# Mutating a minibinder against a bacterial DUF4365 domain-containing protein

Target sequence: MATGWNNQLTKQVGEYLAAAELCRRGFVAATFSGNVPHYDILASNEAGHHVAVQVKAILRSAWQFDVTKFVDVQLEGKKQVIGDCKPAPYRNLICIFIRLAEYGKDEFYILEWKSLQKLAVHSHCRYLERHGYIRPKKPDSMHLSIDTNDLREYRDNWSVLSDRVTE

Starting binder: DSIIEFIKFVIEINKKELKEIEKQLKEGDLNPENRRLLRYAYAVLEYTLEMSIKRLPKKEAKEKKS

In silico complex, binder last:
């Protein structure tokens, strides 16, 4: 019953909550419980449009990432050099971030994976710039933390699911 | 047709997942917090299953209630 089990349950609850919210908005959503490498949910609306969803759930604190999920980073000595942005792991991928709370008070943040990528790279670059592109303690650390304040403009941003302008 | 088949697929996955959660609640070594979280997951999935069945045409929904 260690913290690892709690992390598993947090993910499971988050996935089901996300699927339920999608159902409230006219989708039918299948959860895959880790059986597909790039998304957690596949959802479809009445028009037959499919949306792939990745869910990130936490109980508290912030979401933790390796920034190299989003962008190539190379070390020149202790200096981090930002390379090319990585392609999305799946086309038209939506990310749903969930901070679990009491029943009915869970917090949802919804954004396209490309928007998440931009936010993550910007945050990492801003931090590096403040330090001359050499991280103070561990120059080779690719750790990135994203909190609810970073995601504030995406709070309850469910509209990203429906009318994504024909591009 | 393809949306109906997708709904049927979702219903079958959800039913399997509900059975797995029932097994975990029955057999799992769960502290009170983990049991609460797992029961929460069960309730949410039941809701999702109900909503998915409601999305089927009446004839198809009758087949899937059991």
């Amino acid at each position: 019953m260690a913290t690892g089990w709690n992390n598993q349950l947090t993910k499971q609850v988050g996935e089901y909550l996300a699927a339920a919210e999608l159902c409230r908005r006219g989708f039918v959503a299948a959860t895959f419980s880790g059986n597909v490498p790039h998304y957690d949910i596949l959802a479809s609306n009445e028009a037959g449009h499919h949306v792939a969803v990745q869910v990130k759930a936490i109980l508290r604190s912030a979401w933790q990432f390796d920034v190299t999920k989003f962008v190539d980073v190379q070390l020149e000595g202790k200096k981090q050099v930002i390379g090319d942005c990585k392609p999305a792991p799946y086309r038209n991928l939506i990310c749903i971030f969930i901070r679990l709370a009491e029943y009915g008070k869970d917090e949802f943040y919804i954004l396209e994976w490309k928007s998440l990528q931009k936010l993550a790279v910007h945050s990492h670059c801003r931090y590096l710039e403040r330090h001359g592109y050499i991280r103070p303690k561990k120059p080779d650390s690719m750790h990135l933390s994203i909190d609810t304040n970073d995601l504030r403009e995406y709070r309850d941003n469910w509209s990203v699911l429906s009318d994504r302008v024909t591009e | 047709d393809s949306i109906i088949e997708f709904i049927k697929f979702v219903i079958e996955i959800n039913k399997k997942e509900l059975k797995e959660i029932e097994k975990q609640l029955k057999e799992g070594d769960l502290n009170p917090e983990n049991r609460r979280l797992l029961r929460y997951a069960y309730a949410v999935l039941e809701y999702t299953l109900e909503m998915s069945i409601k999305r089927l045409p009446k004839k198809e929904a009758k087949e899937k209630k059991s």

All structures and binding effects described here are inferred by computation rather than observed in experiments.

## 1. What does Glu17Met do to the starting binder?

Glu17Met is expected to reduce affinity. In the binder's first helix, Glu17 lies against target Tyr16 and hydrogen-bonds to target Thr31 and Ser33. Methionine cannot replace those bonds, which may be why the mutant has no reliably modelled binding position. Glu17 stays.

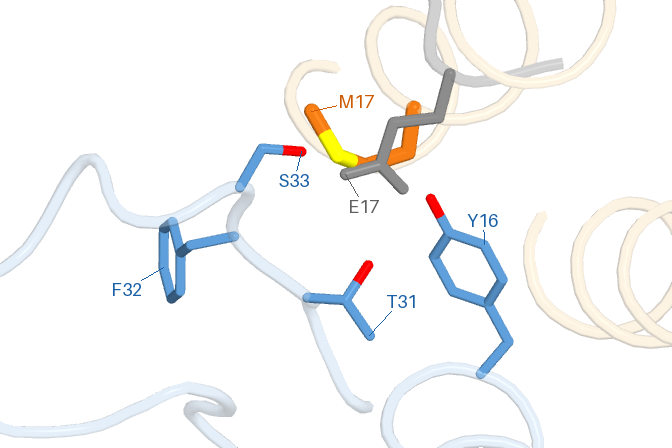
Binder Glu17Met near target Tyr16, Thr31 and Ser33, with the old side chain gray, the new one orange and target residues blue. These views use one predicted model apiece and draw its polar contacts as dashes; some don't hold up in repeat predictions, and the text doesn't count them.

## 2. How does the binder fare with Tyr40Leu?

Tyr40Leu is predicted to be deleterious. From the binder's second helix, Tyr40 touches target Val13, Leu17 and Tyr103 and hydrogen-bonds to target Asp106. Leucine is hydrophobic but lacks both the ring and the hydroxyl, a plausible reason why its complex cannot be modelled with confidence. Tyr40 is retained.

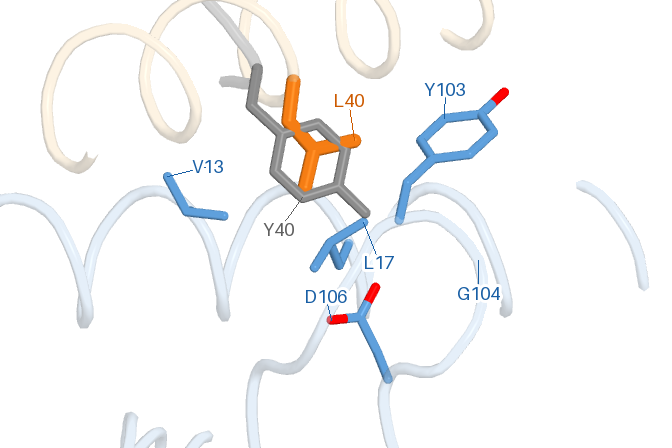
Binder Tyr40Leu near target Val13, Leu17, Tyr103 and Asp106.

## 3. What happens with Phe9Met + Glu33Leu + Leu38Ser?

With Phe9Met + Glu33Leu + Leu38Ser, the modelled interaction gets weaker. Originally, binder Phe9 covers target Ala30 and Phe32, binder Glu33 grazes target Asn6, and binder Leu38 meets target Leu9. The mutant's placement is uncertain. Losing an aromatic ring or swapping leucine for polar serine could cost hydrophobic contact, but the effects cannot be separated. None is kept.

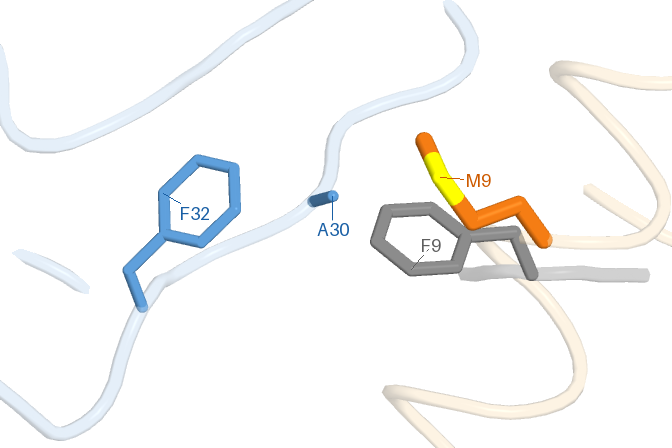
Binder Phe9Met near target Ala30 and Phe32.

## 4. What is the effect of Ile13Leu?

Ile13Leu is expected to enhance affinity. Ile13, in the binder's first helix, only brushes Ala30 and Thr31 on a target strand, whereas leucine settles against Ala30. Leucine branches farther from the backbone and generally suits helices, so it may fit better at the same size. This becomes the best design so far.

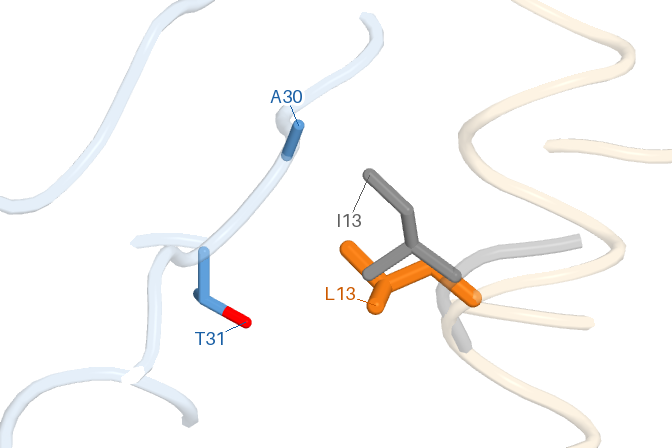
Binder Ile13Leu near target Ala30 and Thr31.

## 5. What does Ala41Tyr change?

The Ala41Tyr mutant is expected to be a much weaker binder than the best design so far. Ala41, in the binder's second helix, sits against target Tyr16. With tyrosine, no dependable complex emerges, suggesting that there is too little room between these helices for a large ring. The mutation is dropped.

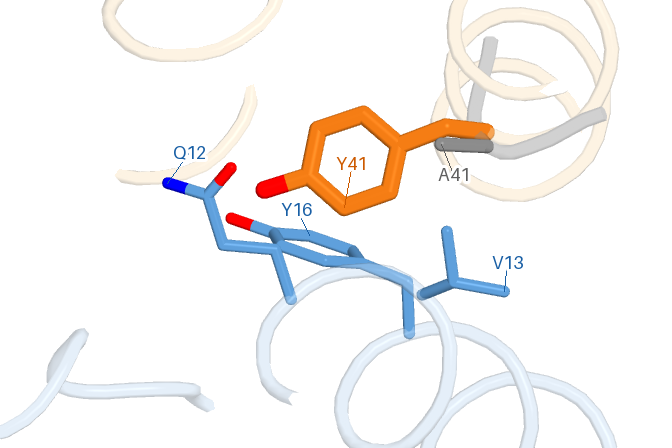
Binder Ala41Tyr near target Gln12, Val13 and Tyr16.

## 6. How does Tyr40Met compare with the best design so far?

Tyr40Met is predicted to diminish binding. Methionine at this binder position still touches target Val13 and Tyr103, but loses target Leu17 and Asp106, including the hydrogen bond. A flexible hydrophobic chain seems to do only part of tyrosine's job, and Tyr40 stays.

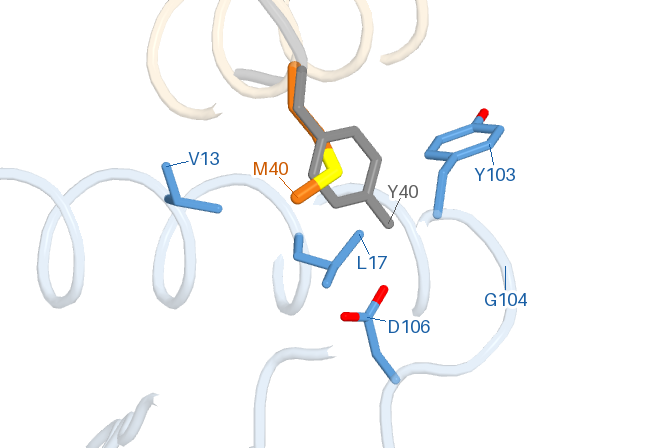
Binder Tyr40Met near target Val13, Leu17, Tyr103 and Asp106.

## 7. What follows from Glu17Ile + Tyr40Thr + Arg55Lys?

Glu17Ile + Tyr40Thr + Arg55Lys is expected to reduce affinity. Binder Ile17 loses the hydrogen bond to target Thr31 and only skims target Tyr16. Binder Thr40 gives up tyrosine's contacts except for a faint one with target Val13. Binder Lys55, like arginine, bonds to the backbone of target Gly26 and touches target Val28. Elsewhere, binder Leu13 slips off target Ala30.

The losses at positions 17 and 40 look the likeliest causes, although none of these substitutions is isolated. All are discarded.

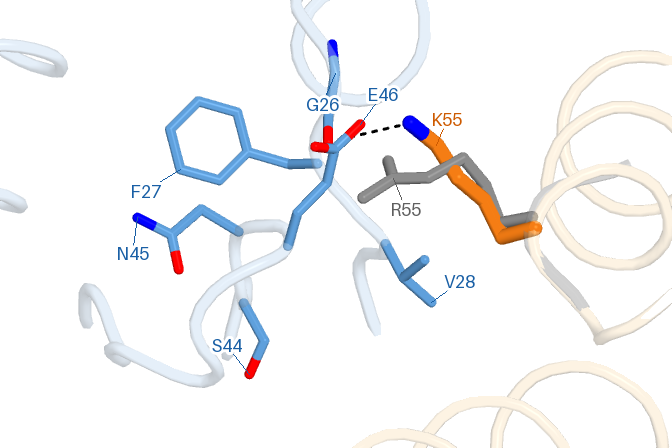
Binder Arg55Lys near target Gly26, Phe27 and Val28.

## 8. What does Ile3Gln do?

Ile3Gln is predicted to be neutral. Near the start of the binder's first helix, Ile3 rests against target Ser44. Glutamine instead hydrogen-bonds to Ser44 and to the backbone of target Asn45. Such bonds replace bonds to water, which may explain the lack of a net gain. Ile3 remains.

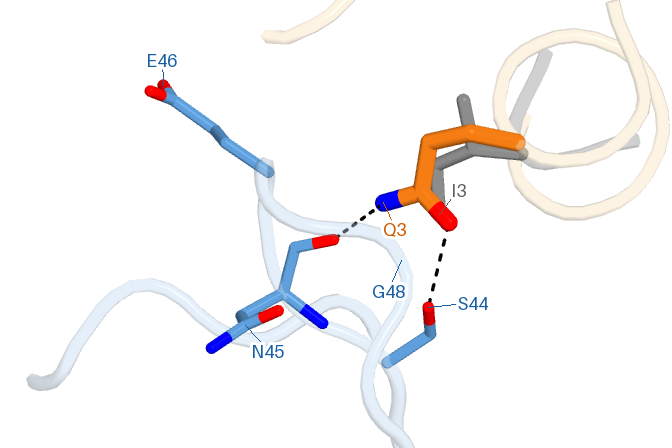
Binder Ile3Gln near target Ser44 and Asn45.

## 9. How does the binder respond to Val10Ile + Asn34Ile + Leu45Ile?

Val10Ile + Asn34Ile + Leu45Ile is predicted to be strongly deleterious. Beforehand, binder Val10 fits against target Val28, Ala29 and Ala30, binder Asn34 against target Trp5 and Leu9, and binder Leu45 against target Tyr16. The mutant cannot be placed reliably. Isoleucine's branching next to the backbone might crowd any of these sites, so no single mutation can be blamed. None is carried forward.

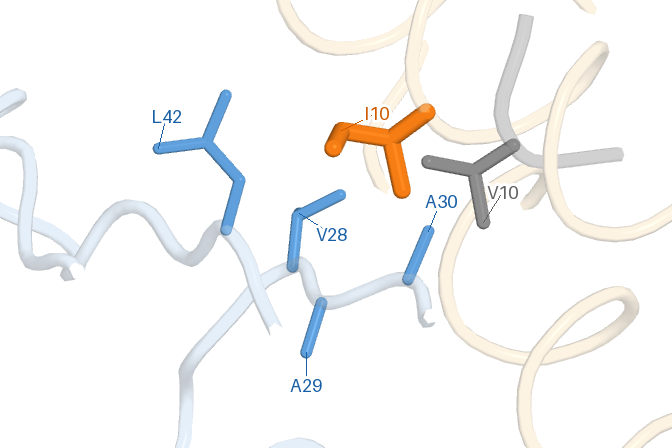
Binder Val10Ile near target Val28, Ala29, Ala30 and Leu42.

## 10. What is the outcome of Ile7Asp?

Ile7Asp is expected to reduce affinity sharply. Ile7, in the binder's first helix, contacts target Val28, and the aspartate mutant yields no trustworthy binding arrangement. Holding a charge against a hydrophobic side chain is probably costly, and aspartate also tends to destabilize the middle of a helix. The mutation is set aside.

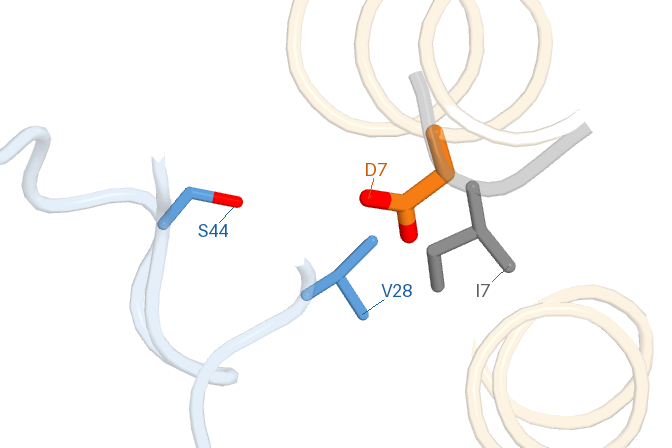
Binder Ile7Asp near target Val28 and Ser44.

## 11. What happens with Leu37Tyr?

The modelled interaction gets much weaker with Leu37Tyr. Leu37, in the binder's second helix, forms a hydrophobic contact with target Leu9. The tyrosine mutant's position on the target is unresolved, perhaps because the longer, rigid side chain cannot fit where leucine does. Leu37 stays.

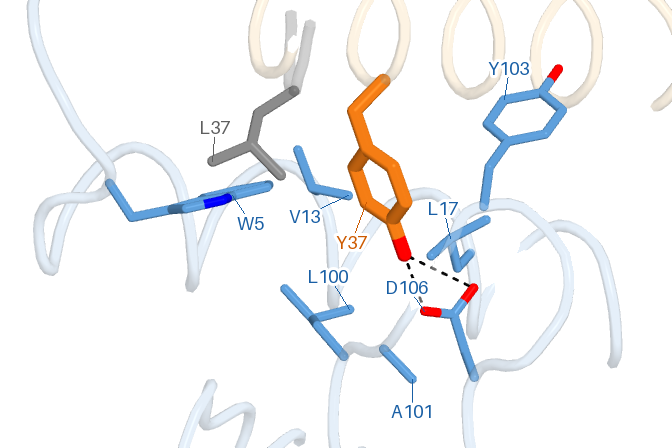
Binder Leu37Tyr near target Trp5, Val13, Leu17 and Tyr103.

## 12. How does Lys59Tyr affect the interaction?

Lys59Tyr is predicted to boost binding. Lys59, late in the binder's second helix, has no lasting contact with the target, while tyrosine lies against Glu46 in a target loop.

Other contacts shift too. Binder Ile3 gains target Val28, and binder Met51 gains target Cys23. Binder Arg55 leaves target Gly26 and Val28 and bonds to the backbone of Cys23. The benefit may reflect both the ring's added surface and this rearrangement. Tyr59 joins Leu13 in the best design so far.

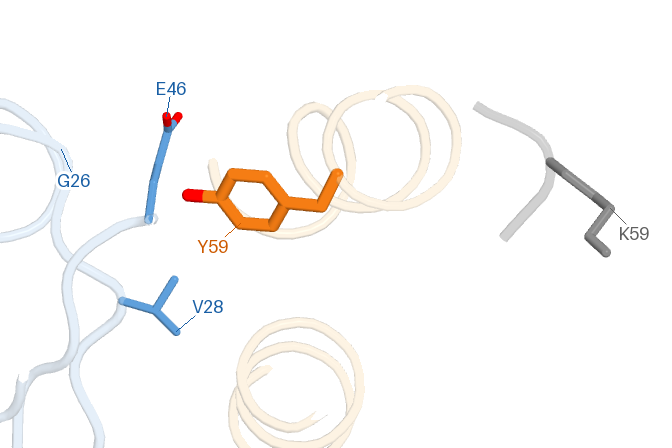
Binder Lys59Tyr near target Gly26, Val28 and Glu46, with the old binder overlaid on the new pose.

## 13. What does Ile7Ala bring about?

Ile7Ala is predicted to be beneficial. Alanine preserves the contact with target Val28. Elsewhere, binder Ile3 reaches target Asn45, binder Asn34 hydrogen-bonds to target Asn6, and binder Tyr47 hydrogen-bonds to target Arg24, although binder Phe9 loses target Ala30. Unlike aspartate, alanine is uncharged and favors helices, and its small size may let the binder seat better. Ala7 is carried forward.

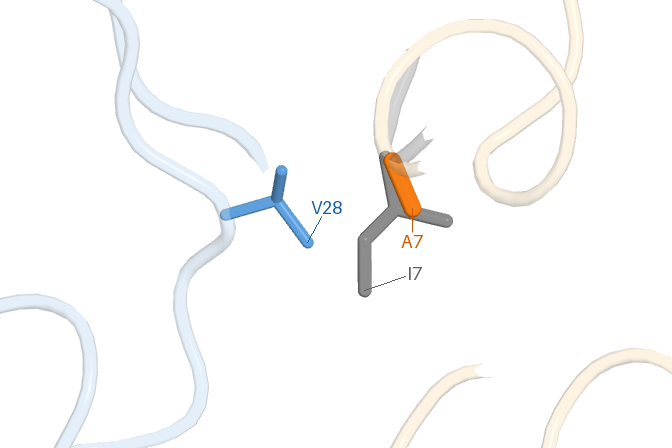
Binder Ile7Ala beside target Val28.

## 14. How does the binder fare with Tyr47Trp?

Tyr47Trp is expected to leave affinity about the same. In the binder's second helix, Tyr47 touches and hydrogen-bonds to target Arg24. Tryptophan gives up that bond but spreads across Ala20, Cys23 and Arg24 of the target helix. Binder Arg55 also gains side-chain packing with Cys23, while binder Met51 loses Arg24. The gains and losses appear to cancel, and the best design so far is unchanged.

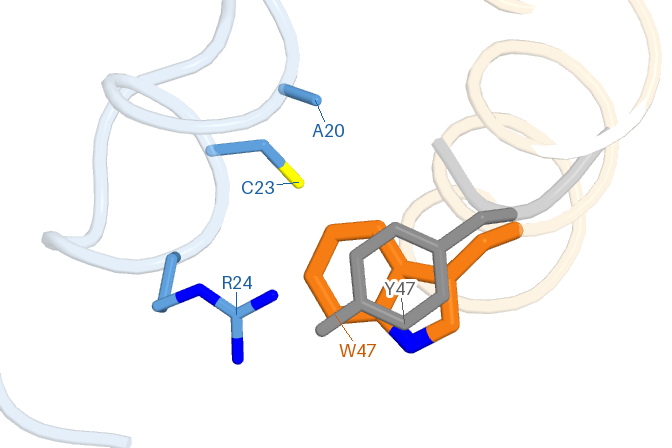
Binder Tyr47Trp near target Ala20, Cys23 and Arg24.

## 15. What results from Asn34Asp + Ala41Gly + Tyr47Trp?

Asn34Asp + Ala41Gly + Tyr47Trp is expected to give a stronger binder. Binder Asp34 keeps target Leu9 but loses target Trp5 and the hydrogen bond to target Asn6. Binder Gly41 only grazes target Val13 and Tyr16, and binder Trp47 again covers target Ala20, Cys23 and Arg24.

Binder Glu17 switches its hydrogen bond from target Thr31 to Tyr16, and binder Arg55 lies against Cys23. Binder Gln24 and Tyr40 lose target Trp5 and Val13, respectively.

These contacts do not readily explain the gain. Since Tyr47Trp alone is predicted to be neutral, the benefit probably involves another of the mutations or their combination. All three enter the best design so far.

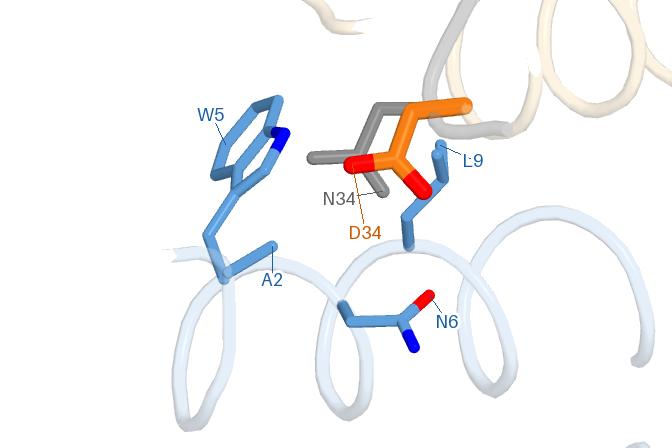
Binder Asn34Asp near target Trp5, Asn6 and Leu9.

## 16. What is the effect of Arg55Leu?

Arg55Leu is predicted to diminish binding. Arg55, in the binder's second helix, touches target Cys23 and hydrogen-bonds to its backbone. Leucine is shorter, has no side-chain donor and makes no persistent target contact, so both reach and polarity may matter. Arg55 is retained.

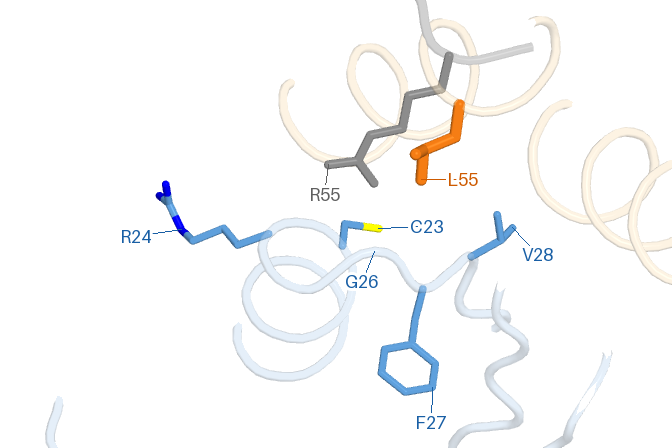
Binder Arg55Leu near target Cys23, Arg24 and Gly26.

## 17. What does Tyr40Leu do in the best design so far?

Here too, Tyr40Leu is expected to reduce affinity. Binder Tyr40 now touches target Leu17, Tyr103 and Asp106, still hydrogen-bonding to Asp106. Leucine contacts only target Val13. Together with the methionine result, this suggests that the site needs tyrosine's ring, its hydroxyl or both. Tyr40 stays.

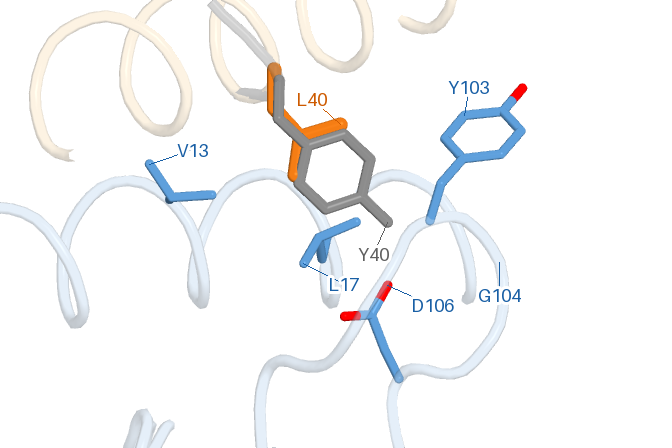
Binder Tyr40Leu near target Val13, Leu17, Tyr103 and Asp106.

## 18. What does Glu27Lys change?

Glu27Lys is predicted to be neutral. At this position in the binder's first helix, neither glutamate nor lysine maintains contact with the target, which probably explains why reversing the charge matters so little. Glu27 remains.

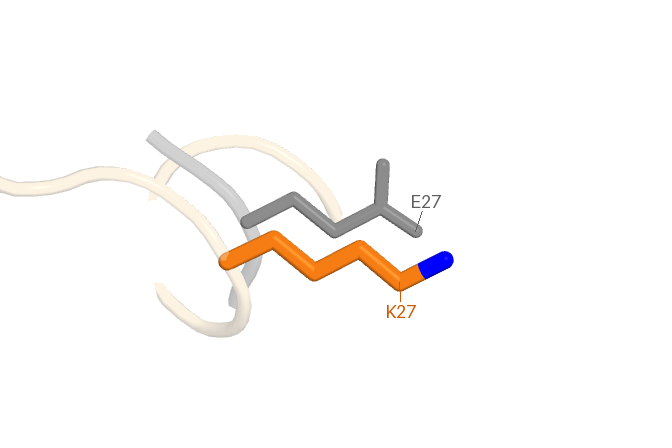
Binder Glu27Lys, with no target residue close enough to be drawn.

## 19. How does the binder respond to Arg55Trp?

With Arg55Trp, the modelled interaction gets weaker. Tryptophan at this binder position still touches target Cys23, but arginine's hydrogen bond to that residue's backbone disappears. Leucine also loses this bond, suggesting that bulk cannot substitute for a well-placed donor. Arg55 is kept.

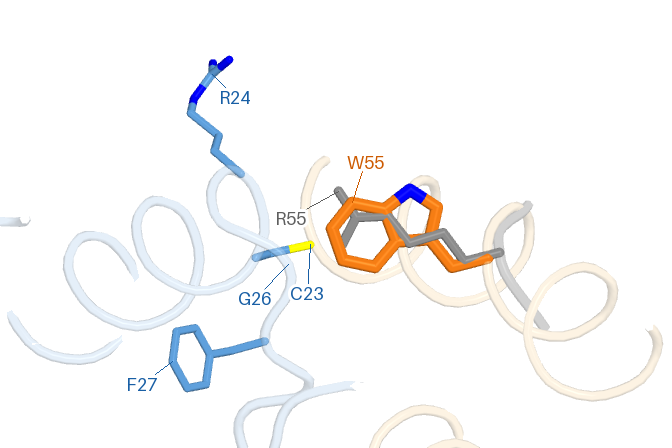
Binder Arg55Trp near target Cys23, Arg24 and Gly26.

## The resulting design

The best design overall comes from trial 15 and carries Ile7Ala + Ile13Leu + Asn34Asp + Ala41Gly + Tyr47Trp + Lys59Tyr. It is expected to be a much stronger binder than the starting design, and its interface is modelled with confidence.

Final binder: DSIIEFAKFVIELNKKELKEIEKQLKEGDLNPEDRRLLRYGYAVLEWTLEMSIKRLPKYEAKEKKS

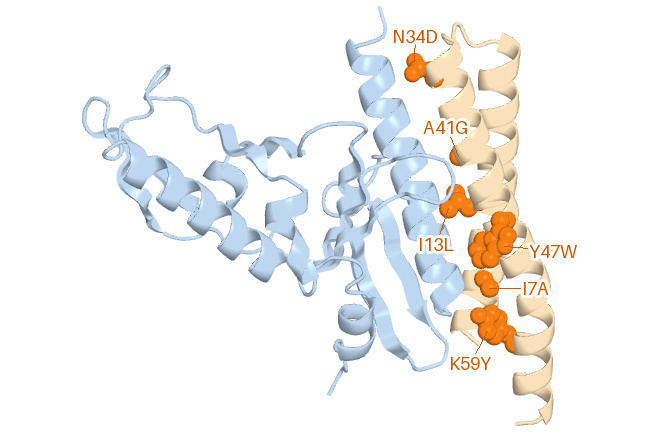
The whole final complex, with the target pale blue, the binder pale orange and side chains that differ from the start as orange spheres.

## What does this target want from a binder?

Against the target's strands, the predictions favor closely fitted hydrophobic side chains from the binder's first helix. Binder Ile3, Phe6, Ala7, Val10 and Leu13 cover the patch around target Val28, Ala30 and Ser44. Position 7 does best with small, uncharged alanine, position 13 prefers leucine to isoleucine, and position 3 tolerates glutamine.

Along the target's helices, binder Leu37 and Leu38 meet target Leu9, while binder Ile21, Val44 and Leu45 gather around target Tyr16. The predictions favor a small residue at binder position 41 and accept tyrosine or tryptophan at 47, facing target Arg24. Tyrosine at binder position 59 extends the interface to target Glu46, which also forms a salt bridge with binder Lys62.

The favored polar anchors are binder Glu17 near target Tyr16 and Thr31, binder Tyr40 bonding to target Asp106, and binder Arg55 bonding to the backbone of target Cys23. The predictions argue against replacing these anchors with hydrophobic side chains, putting aspartate at binder position 7, or introducing a bulky tyrosine at binder position 37 or 41.